This study guide follows a 93-residue minibinder, a small designed protein, as swaps are made in it against one target, an ATP-binding protein whose sequence here may be a single domain. Nothing was tested at the bench: every structure and every effect described is a model's computed prediction.

Target sequence: MTLKIINSEERVKLVTGVKIVIFGPYGIGKTSLLKTLNEPTLCLDFEAGLLAVQEWKGDSISLRTWNQARDIACLIGGPNPALKSDSAYSQRHYEHVSSKYNELLPELSKYRCIFIDSITVASRLCLLWAKMQPEAFSERNGKQDMRAAYGLLAQEMMAWLNQFQHIPNKDIVTVGTLGQYLDDFNRPTWLPQCEGAKTASEIPGIVDEVISMVAIKKEDGTEKRSFVCHTINNWGYPAKDRSGSLDMVEEPHLGQLLTKIKTKALSTSTQFTAHN
Starting design: MSSKELIDELIKLLDESAKILLFVSEKRDNPSKEERKEILEILKKEYEKLEEMERKLKKVDPDDPFYDDWYRKRLGKYIKIFRILVKYYEERQ

Predicted complex (target, then binder):
């Protein structure tokens, strides 16, 4: 057992890091956001796009398979001892990846931020993996069963995202592609491009911040890249600010954004302590 | 062979088996007699590899840190589907 009541002072000391997903259209410069981070950062590079940020001095790991994505999430996030030994992210899985990647383990503590570039490509790797699993083939005739494949995709992606969500000491910044779709009335609608409708629909409920990085027309007729941070906004872009600290439009700068979120949380806690 | 090398071999085998399942699934619409024979031989050869891997894994100490219950569970699922498909194609020769 370890049920604990945590008071407000203890809760400030247990700050777990901010979990953000940023969606933007292809070519808006999502990978360049790495250059705006102030803390030691590890990039989980699914895109192979770090050419755009050659001057960036942080570290990266290239990920080309879903097995690698699962293993690195286990290594960074640690074990969940409540899981059965044959489940991803179990104690046994962690012991395995810790042994396999023992050279990496001591280096992971230095990173304060994990940057996932991108959930769009990560989900494509997961779907490729899911389509090739025994569950995705009919035991009756061997034909591929895409409903089963998408079910497995949803299960794997949700577990993977939750693994990062619960990391106690790191900011997690995930980027992905924003797509434009037509609704039943041929009106444009903006949605994340991520394999699996269930995964895409559940992301906002998992993370602290949902942000759209888009070009916004200014009064002088020019366009400026901006973060859209409020659920109700002028453009219909997906957004959510759990912290309550962000303006509807913010500069596309992760260091400033994270500082603003963290500074508000600390000030609120201090005011509580001072009044008690 | 070390336990680490054995688990790496297992992962590679499961990737190979997955590619075979996809290949077979793409060929199931009215395969010729020659195609059915080719598919059966491919399935049989892979099934033998999967069973051999299961036997090798039985010899690994369960407390070995490279012992991975997740991949053993996956291996079992591959053995099951390959067994079913081998029987399916044997009955249709």
């Amino acid at each position: 057992m370890t049920l604990k009541i945590i008071n407000s002072e203890e809760r400030v000391k247990l700050v777990t890091g901010v979990k953000i997903v940023i969606f933007g259209p292809y070519g808006i410069g999502k990978t360049s956001l790495l250059k705006t981070l102030n803390e030691p950062t590890l990039c989980l590079d699914f895109e192979a796009g770090l050419l755009a940020v050659q001057e960036w001095k942080g570290d990266s790991i290239s990920l080309r398979t879903w097995n690698q994505a699962r293993d690195i999430a286990c290594l960074i996030g640690g074990p969940n001892p409540a899981l059965k030994s044959d489940s991803a992210y179990s104690q046994r899985h962690y012991e395995h990846v810790s042994s396999k990647y023992n050279e990496l383990l001591p280096e992971l503590s230095k990173y304060r931020c994990i940057f996932i570039d991108s959930i769009t490509v990560a989900s494509r790797l997961c779907l490729l993996w899911a389509k090739m699993q025994p569950e995705a083939f009919s035991e009756r005739n061997g034909k591929q069963d895409m409903r089963a494949a998408y079910g497995l995709l949803a299960q794997e992606m949700m577990a993977w995202l939750n693994q990062f969500q619960h990391i106690p000491n790191k900011d997690i910044v995930t980027v992905g592609t924003l797509g434009q779709y037509l609704d039943d009335f041929n009106r444009p609608t903006w949605l994340p491009q991520c394999e699996g409708a269930k995964t895409a629909s559940e992301i906002p409920g998992i993370v602290d911040e949902v942000i759209s990085m888009v070009a916004i027309k200014k009064e002088d007729g020019t366009e400026k890249r901006s973060f859209v941070c409020h659920t109700i906004n002028n453009w219909g872009y997906p957004a959510k600010d759990r912290s309550g600290s962000l303006d509807m439009v913010e500069e596309p700068h992760l260091g400033q954004l994270l500082t603003k979120i963290k500074t508000k949380a600390l000030s609120t806690s201090t005011q509580f302590t001072a009044h008690n | 062979m070390s336990s680490k090398e054995l688990i790496d071999e297992l992962i590679k085998l499961l990737d190979e088996s997955a590619k075979i399942l996809l290949f077979v699934s793409e060929k199931r619409d009215n395969p010729s007699k020659e195609e059915r024979k080719e598919i059966l031989e491919i399935l049989k050869k892979e099934y033998e590899k999967l069973e051999e891997m299961e036997r090798k894994l039985k010899k690994v100490d369960p407390d070995d840190p490279f012992y991975d219950d997740w991949y053993r569970k996956r291996l079992g699922k591959y053995i099951k589907i390959f067994r079913i498909l081998v029987k399916y194609y044997e009955e249709r020769q």

The starting design meets the target through three stretches. Helix 1 places A18 and K19 on the target's M132, and L21 and S25 near the target's F137. The loop from P62 to D68 runs past the target's R92, H96 and S99, with several hydrogen bonds to R92 made by the binder's own backbone. Helix 3 carries most of the rest: D69, W70 and K73 near the target's S85 to S87, R74 and K77 in salt bridges with the target's E135, and Y78 against P134. Each trial changes the running best, which at first is this design.

## Trial 1

Q: Two swaps fall on helix 1, S to L at position 25 and R to M at position 28. One is in the loop, F to L at position 66, and one on helix 3, K to Y at position 73. What do they do together?

A: The set is expected to be a weaker binder, so the running best stays as it was. L25 still touches the target's F137 but trades K143 for Q144, and M28 lies against G142 and K143. L66 keeps S99. Y73 stays against D86 but loses the salt bridge K73 made there, and K77 loses its own with E135. A likely reason is the lost charge pairing, though the four swaps can't be separated.

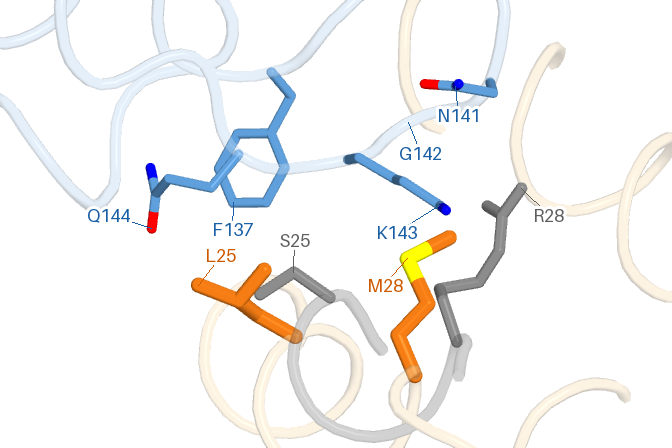
S25L and R28M near the target's F137, N141, G142, K143 and Q144, with the old side chain gray, the new one orange and the target's residues blue. Only one of the repeated predictions is pictured each time, with dashes for its possible hydrogen bonds; only those that persist from model to model count as bonds in the text.

## Trial 2

Q: I11 sits on helix 1, only lightly touching the target's K100. What does a single swap, I to E at position 11, do?

A: It is predicted to be beneficial, and E11 joins the running best. The new side chain forms a salt bridge with K100. The inference is simple: a negative charge suits a lysine better than a greasy isoleucine does. Because this swap is made alone, the predicted gain belongs to it.

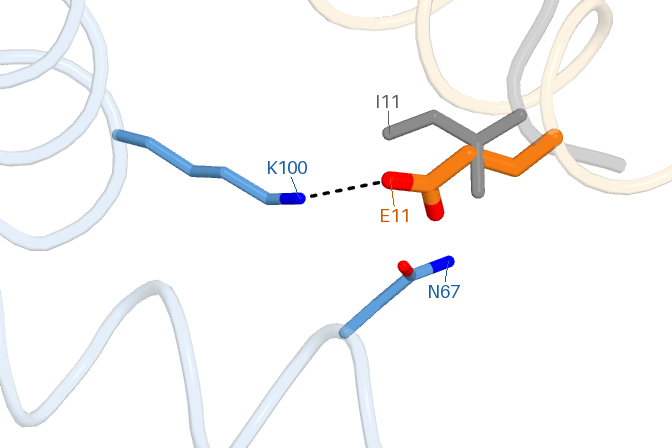
I11E beside the target's N67 and K100.

## Trial 3

Q: Four swaps fall on helix 3: K to Y at position 73, R to Y at position 74, Y to L at position 78 and Y to K at position 88. Does the helix tolerate them?

A: The predicted effect is strongly negative, and none is kept. R74 had a hydrogen bond to the target's Q133 and a salt bridge with E135; Y74 only rests against Q133. Y78 had held P134 and the backbone of M132, while L78 has no lasting contact. Positions 73 and 88 touch the target only lightly after the change. Losing the positive charge facing E135 probably hurts, but the set doesn't isolate it.

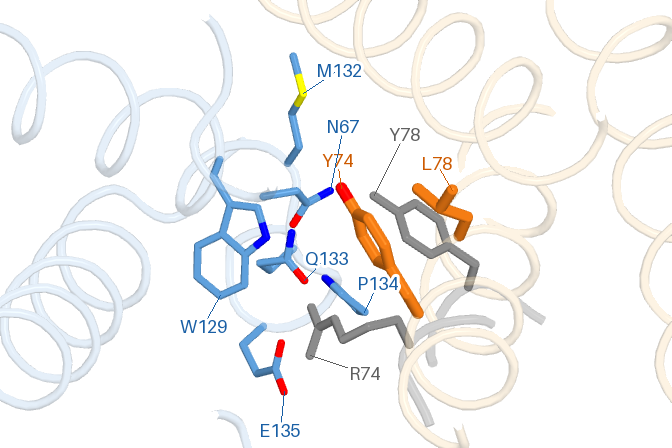
R74Y and Y78L near the target's N67, W129, M132, Q133, P134 and E135.

## Trial 4

Q: What follows from I to N at position 7 and A to M at position 18, both on helix 1, along with D to Q at position 68 in the loop?

A: Together they are expected to hurt, and the running best is unchanged. N7 grazes the target's H96 just as I7 did, and M18 still lies on M132. Q68 even reaches H93 as well as H96. The losses are at residues nobody swapped: W70 leaves W129, and Y78 loses its hydrogen bond to the backbone of M132. Those losses may explain the result, though no single swap can be blamed.

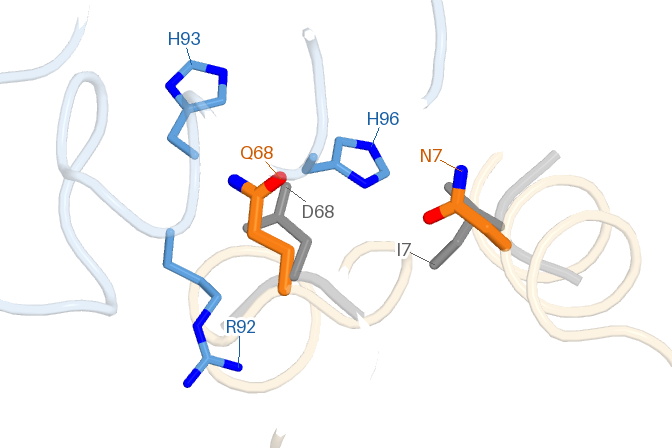
I7N and D68Q near the target's R92, H93 and H96.

## Trial 5

Q: I84, on helix 3, rests on the target's E139. What does trimming it, I to V at position 84, change?

A: Almost nothing: the swap is predicted to be neutral and isn't carried forward. V84 keeps the same contact with E139. Valine is only slightly smaller and just as nonpolar, which probably explains the lack of change.

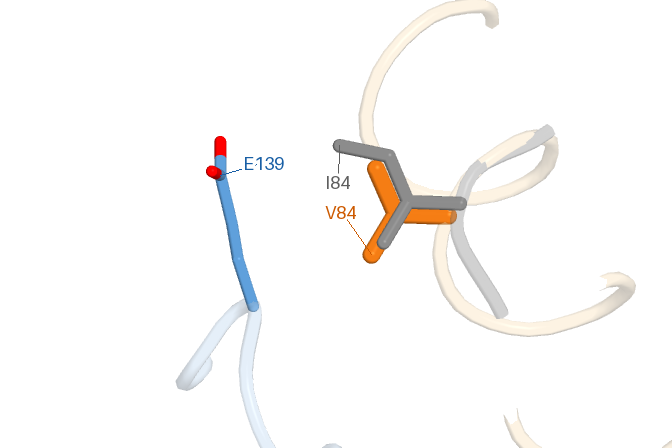
I84V beside the target's E139.

## Trial 6

Q: One swap is on helix 1, L to F at position 21, and two are on helix 3, Y to K at position 71 and R to A at position 74. How does the design fare?

A: It is expected to be a much weaker binder, and the running best stands. Before the change, L21 lies on the target's F137, Y71 on H96, and R74 bonds to Q133 and E135. Afterwards the model can't place any of the three new side chains reliably, so there are no new contacts to compare. Alanine certainly can't replace arginine's charge, but how much that contributes is unknown.

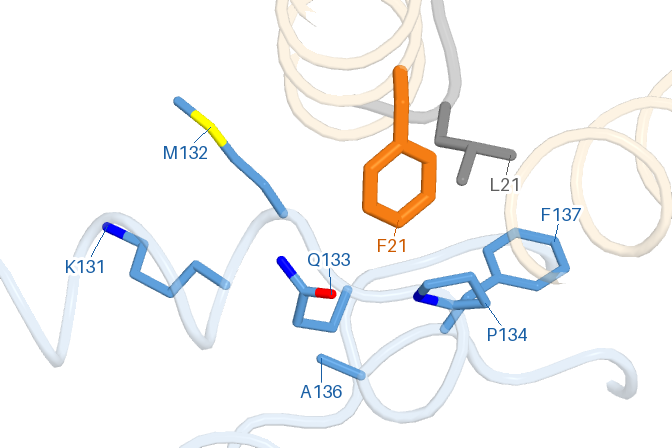
L21F near the target's K131, M132, Q133, P134, A136 and F137.

## Trial 7

Q: D29, in the loop after helix 1, forms a salt bridge with the target's K143. What if the same charge sits on a longer side chain, D to E at position 29?

A: The swap is predicted to be neutral, and D29 stays. E29 only grazes K143, so the salt bridge is gone, yet the prediction hardly moves. This suggests that the pairing adds little here.

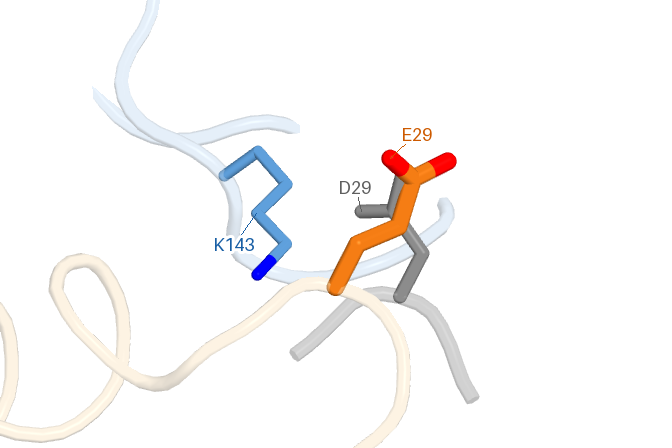
D29E beside the target's K143.

## Trial 8

Q: The swaps are R to P at position 28 on helix 1, D to R at position 64 and F to L at position 66 in the loop, and D to I at position 69 on helix 3. What is their joint effect?

A: The predicted effect is negative and large, so all four are dropped. I69 still touches the target's D86 but loses the hydrogen bond D69 made to S85. L66 keeps its backbone hydrogen bond to H96 but no longer covers S99 and K100. R64 finds no lasting contact, and P28 grazes K143 as R28 did. One plausible factor is that isoleucine can't form D69's polar bond, but the swaps came together.

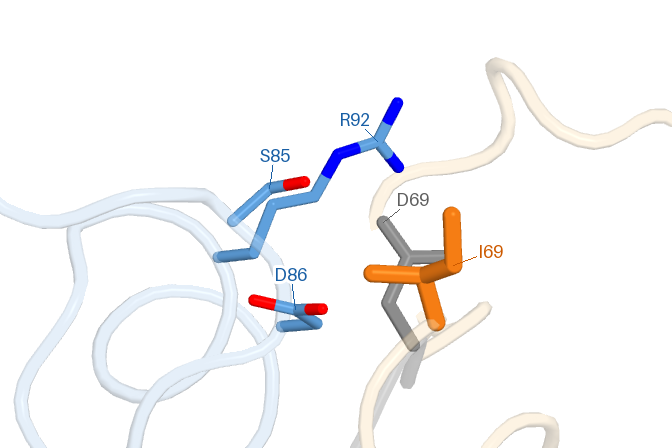
D69I near the target's S85, D86 and R92.

## Trial 9

Q: What happens with S to T at position 25 on helix 1, Y to W at position 67 in the loop, and Y to E at position 71 and Y to D at position 88 on helix 3?

A: The combination is expected to be a weaker binder, and the running best holds. T25 leaves the target's F137 and K143 for Q144. E71 loses the contact Y71 had with H96, while D88 barely meets N141. W67 gains a backbone hydrogen bond to R92, but K27 and D29 both lose their bonds to K143. Glutamate lacks tyrosine's aromatic ring, which may explain the loss at H96; the rest remains tangled.

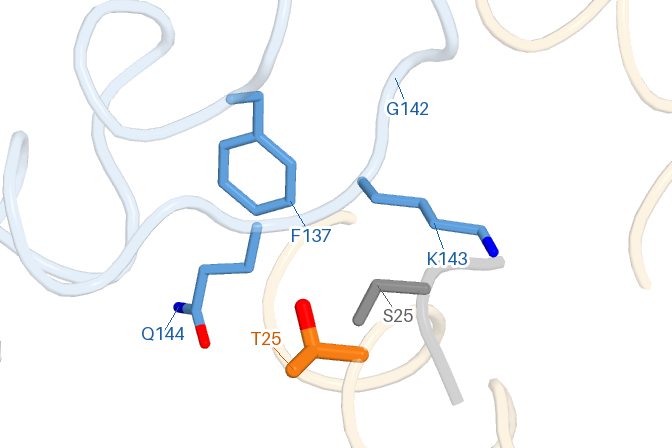
S25T near the target's F137, G142, K143 and Q144.

## Trial 10

Q: Three swaps are on helix 1 or just past it: A to W at position 18, L to V at position 21 and D to T at position 29. The fourth is on helix 3, Y to I at position 78. Do they fit?

A: They are predicted to be strongly deleterious, and none is kept. In the running best, A18 lies on the target's M132, L21 on F137 and Y78 on P134, while D29 pairs with K143. None of the four replacements settles into a dependable position in the model. Tryptophan is far bulkier than alanine, so crowding at position 18 is possible, but the contacts can't confirm it.

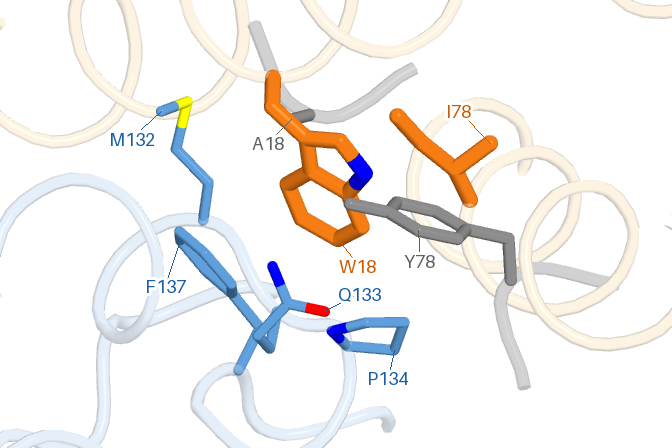
A18W and Y78I near the target's M132, Q133, P134 and F137.

## Trial 11

Q: Two swaps are in the loop, P to V at position 65 and F to G at position 66, and two on helix 3, K to S at position 73 and Y to F at position 78. What is the result?

A: The set is predicted to be beneficial, and all four join the running best. The contacts don't explain why. G66 gives up F66's contacts with the target's S99 and K100, and S73 only brushes D86. F78 keeps P134 but loses the hydrogen bond to the backbone of M132. The one clear gain is a backbone hydrogen bond from Y67 to R92. Phenylalanine does keep tyrosine's ring, which may be why position 78 tolerates it.

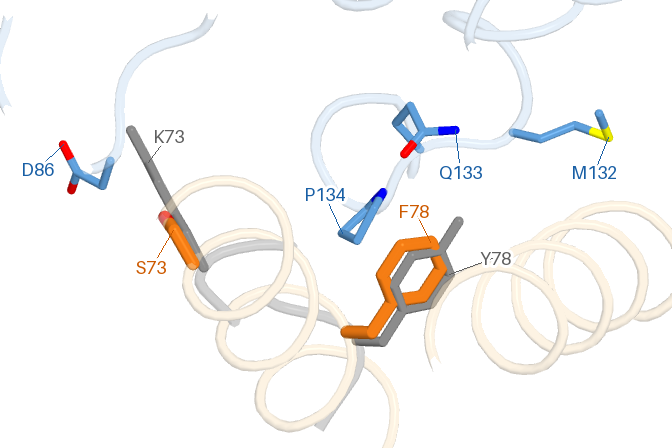
K73S and Y78F near the target's D86, M132, Q133 and P134.

## Trial 12

Q: Now S to I at position 25 on helix 1, D to S at position 68 in the loop and R to I at position 74 on helix 3. How do they compare with the running best?

A: They are expected to hurt badly, and the running best is kept. I25 touches the target's F137 and Q144, as S25 did. S68 loses H96, and I74 loses both Q133 and E135. Y71 gains a hydrogen bond to H96, which doesn't rescue the design. An uncharged isoleucine can't pair with E135, a likely part of the problem.

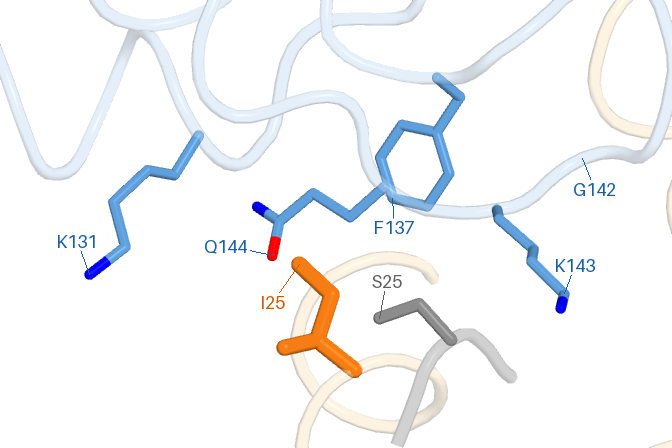
S25I near the target's K131, F137, G142, K143 and Q144.

## Trial 13

Q: Helix 1 takes K to F at position 4 and S to A at position 25, while helix 3 takes I to V at position 84 again. What changes?

A: The trio is expected to be a stronger binder and becomes the running best. K4 had only grazed the target's S99, whereas F4 lies against H96, S99 and K100. A25 keeps S25's contacts, and V84 adds N141 to E139. D68 now bonds to H93. Since the swap at position 84 made no difference alone in an earlier background, the added aromatic surface at position 4 may matter more, but that remains an inference.

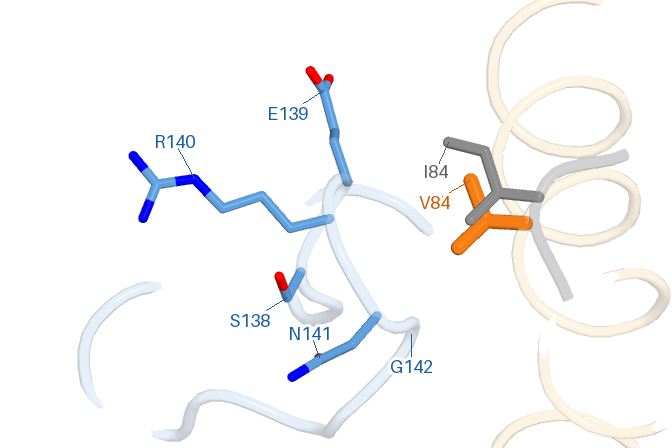
I84V near the target's S138, E139, R140, N141 and G142.

## Trial 14

Q: L22, on helix 1, lies on the target's M132. What does an aromatic side chain do there, L to Y at position 22?

A: The prediction barely shifts, so L22 stays. Y22 rests on M132 just as L22 did, and the unchanged contact fits the neutral result.

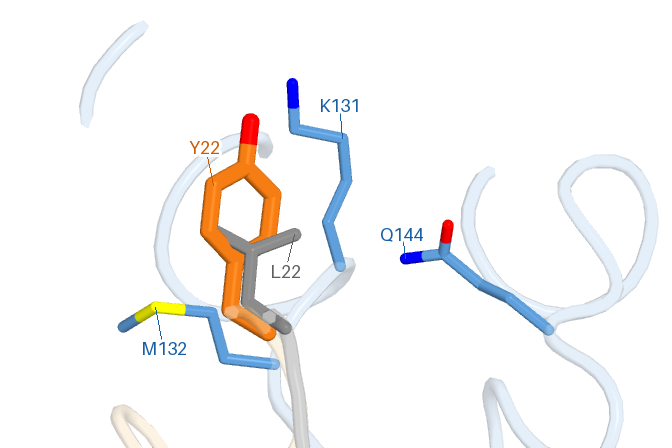
L22Y near the target's K131, M132 and Q144.

## Trial 15

Q: Helix 1 takes A to Q at position 18 and L to I at position 21; helix 3 takes I to N at position 81 and L to A at position 85. Is the interface preserved?

A: The design is expected to be a far weaker binder, and the running best stays. Q18 keeps the target's M132 and gains a hydrogen bond to Q133, and I21 stays on F137. But N81 loses F137, A85 loses G142, and E11 gives up its salt bridge with K100 for a hydrogen bond to N67. The shrinking nonpolar surface at positions 81 and 85 probably contributes, though its share can't be isolated.

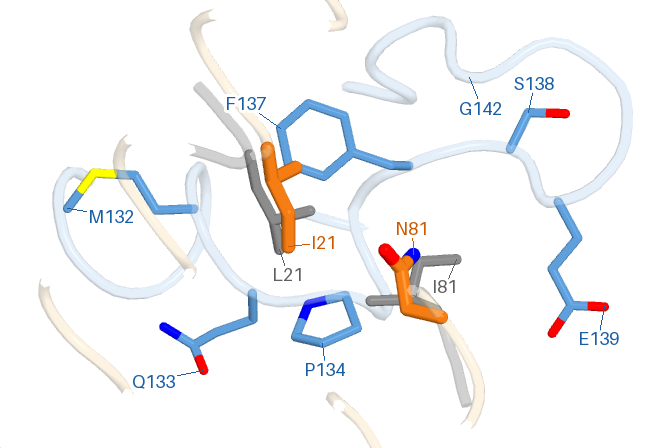
L21I and I81N near the target's M132, Q133, P134, F137, S138, E139 and G142.

## Trial 16

Q: L85, on helix 3, lies on the target's G142. What does L to M at position 85 do?

A: It is predicted to be neutral, and L85 is kept. M85 holds G142 and adds F137, but the extra contact brings no predicted gain. Both side chains are nonpolar and similar in size, which may be why.

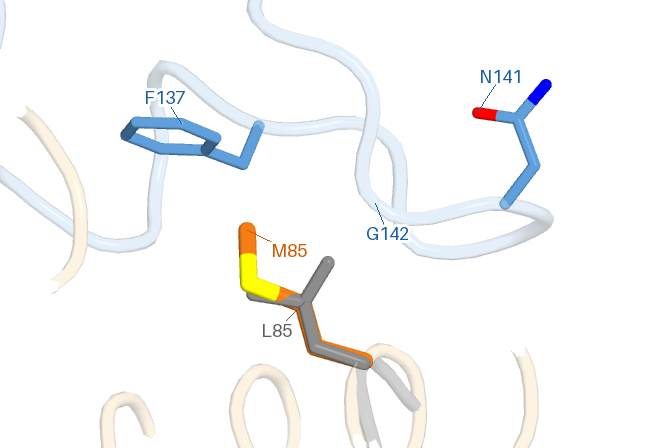
L85M near the target's F137, N141 and G142.

## The design that comes out ahead

The overall best is the design from trial 13, expected to be a far stronger binder than the starting one. It carries K4F, I11E, S25A, P65V, F66G, K73S, Y78F and I84V.

Final design: MSSFELIDELEKLLDESAKILLFVAEKRDNPSKEERKEILEILKKEYEKLEEMERKLKKVDPDDVGYDDWYRSRLGKFIKIFRVLVKYYEERQ

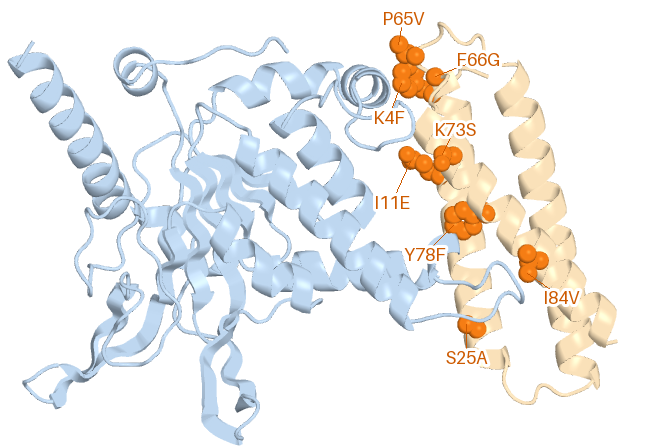
The whole final complex, with the target pale blue, the binder pale orange and the side chains that differ from the start shown as orange spheres.

## What this target wants from a binder

The predictions favor a negative charge at position 11, facing the target's K100; this is the clearest lesson, because that swap was tried alone. They also favor keeping R74, which reaches the target's Q133 and E135: tyrosine, alanine and isoleucine there all appear in sets that fare far worse, though never alone.

Position 78 seems to want an aromatic ring against P134. Phenylalanine is in a winning set, while leucine and isoleucine are in losing ones. Position 25 seems to want a small side chain near F137 and Q144: alanine is in a winning set, and leucine, threonine and isoleucine are in losing ones. An aromatic at position 4, over H96, S99 and K100, also looks favorable.

Nonpolar residues suit positions 22, 84 and 85, where similar replacements alone change little. Leucine at position 21, against F137, and alanine at position 18, on M132, are the safer choices, since every set that replaces them does worse. The same caution covers D68 and Y71 near H93 and H96, and D69 at S85. At position 29, by contrast, weakening the salt bridge with K143 costs little by itself.

What to avoid, then, is removing the charge at position 74 or the ring at position 78, or adding bulk at position 25. Contact counting alone is also a poor guide, since trial 11 improves the prediction while giving up several contacts.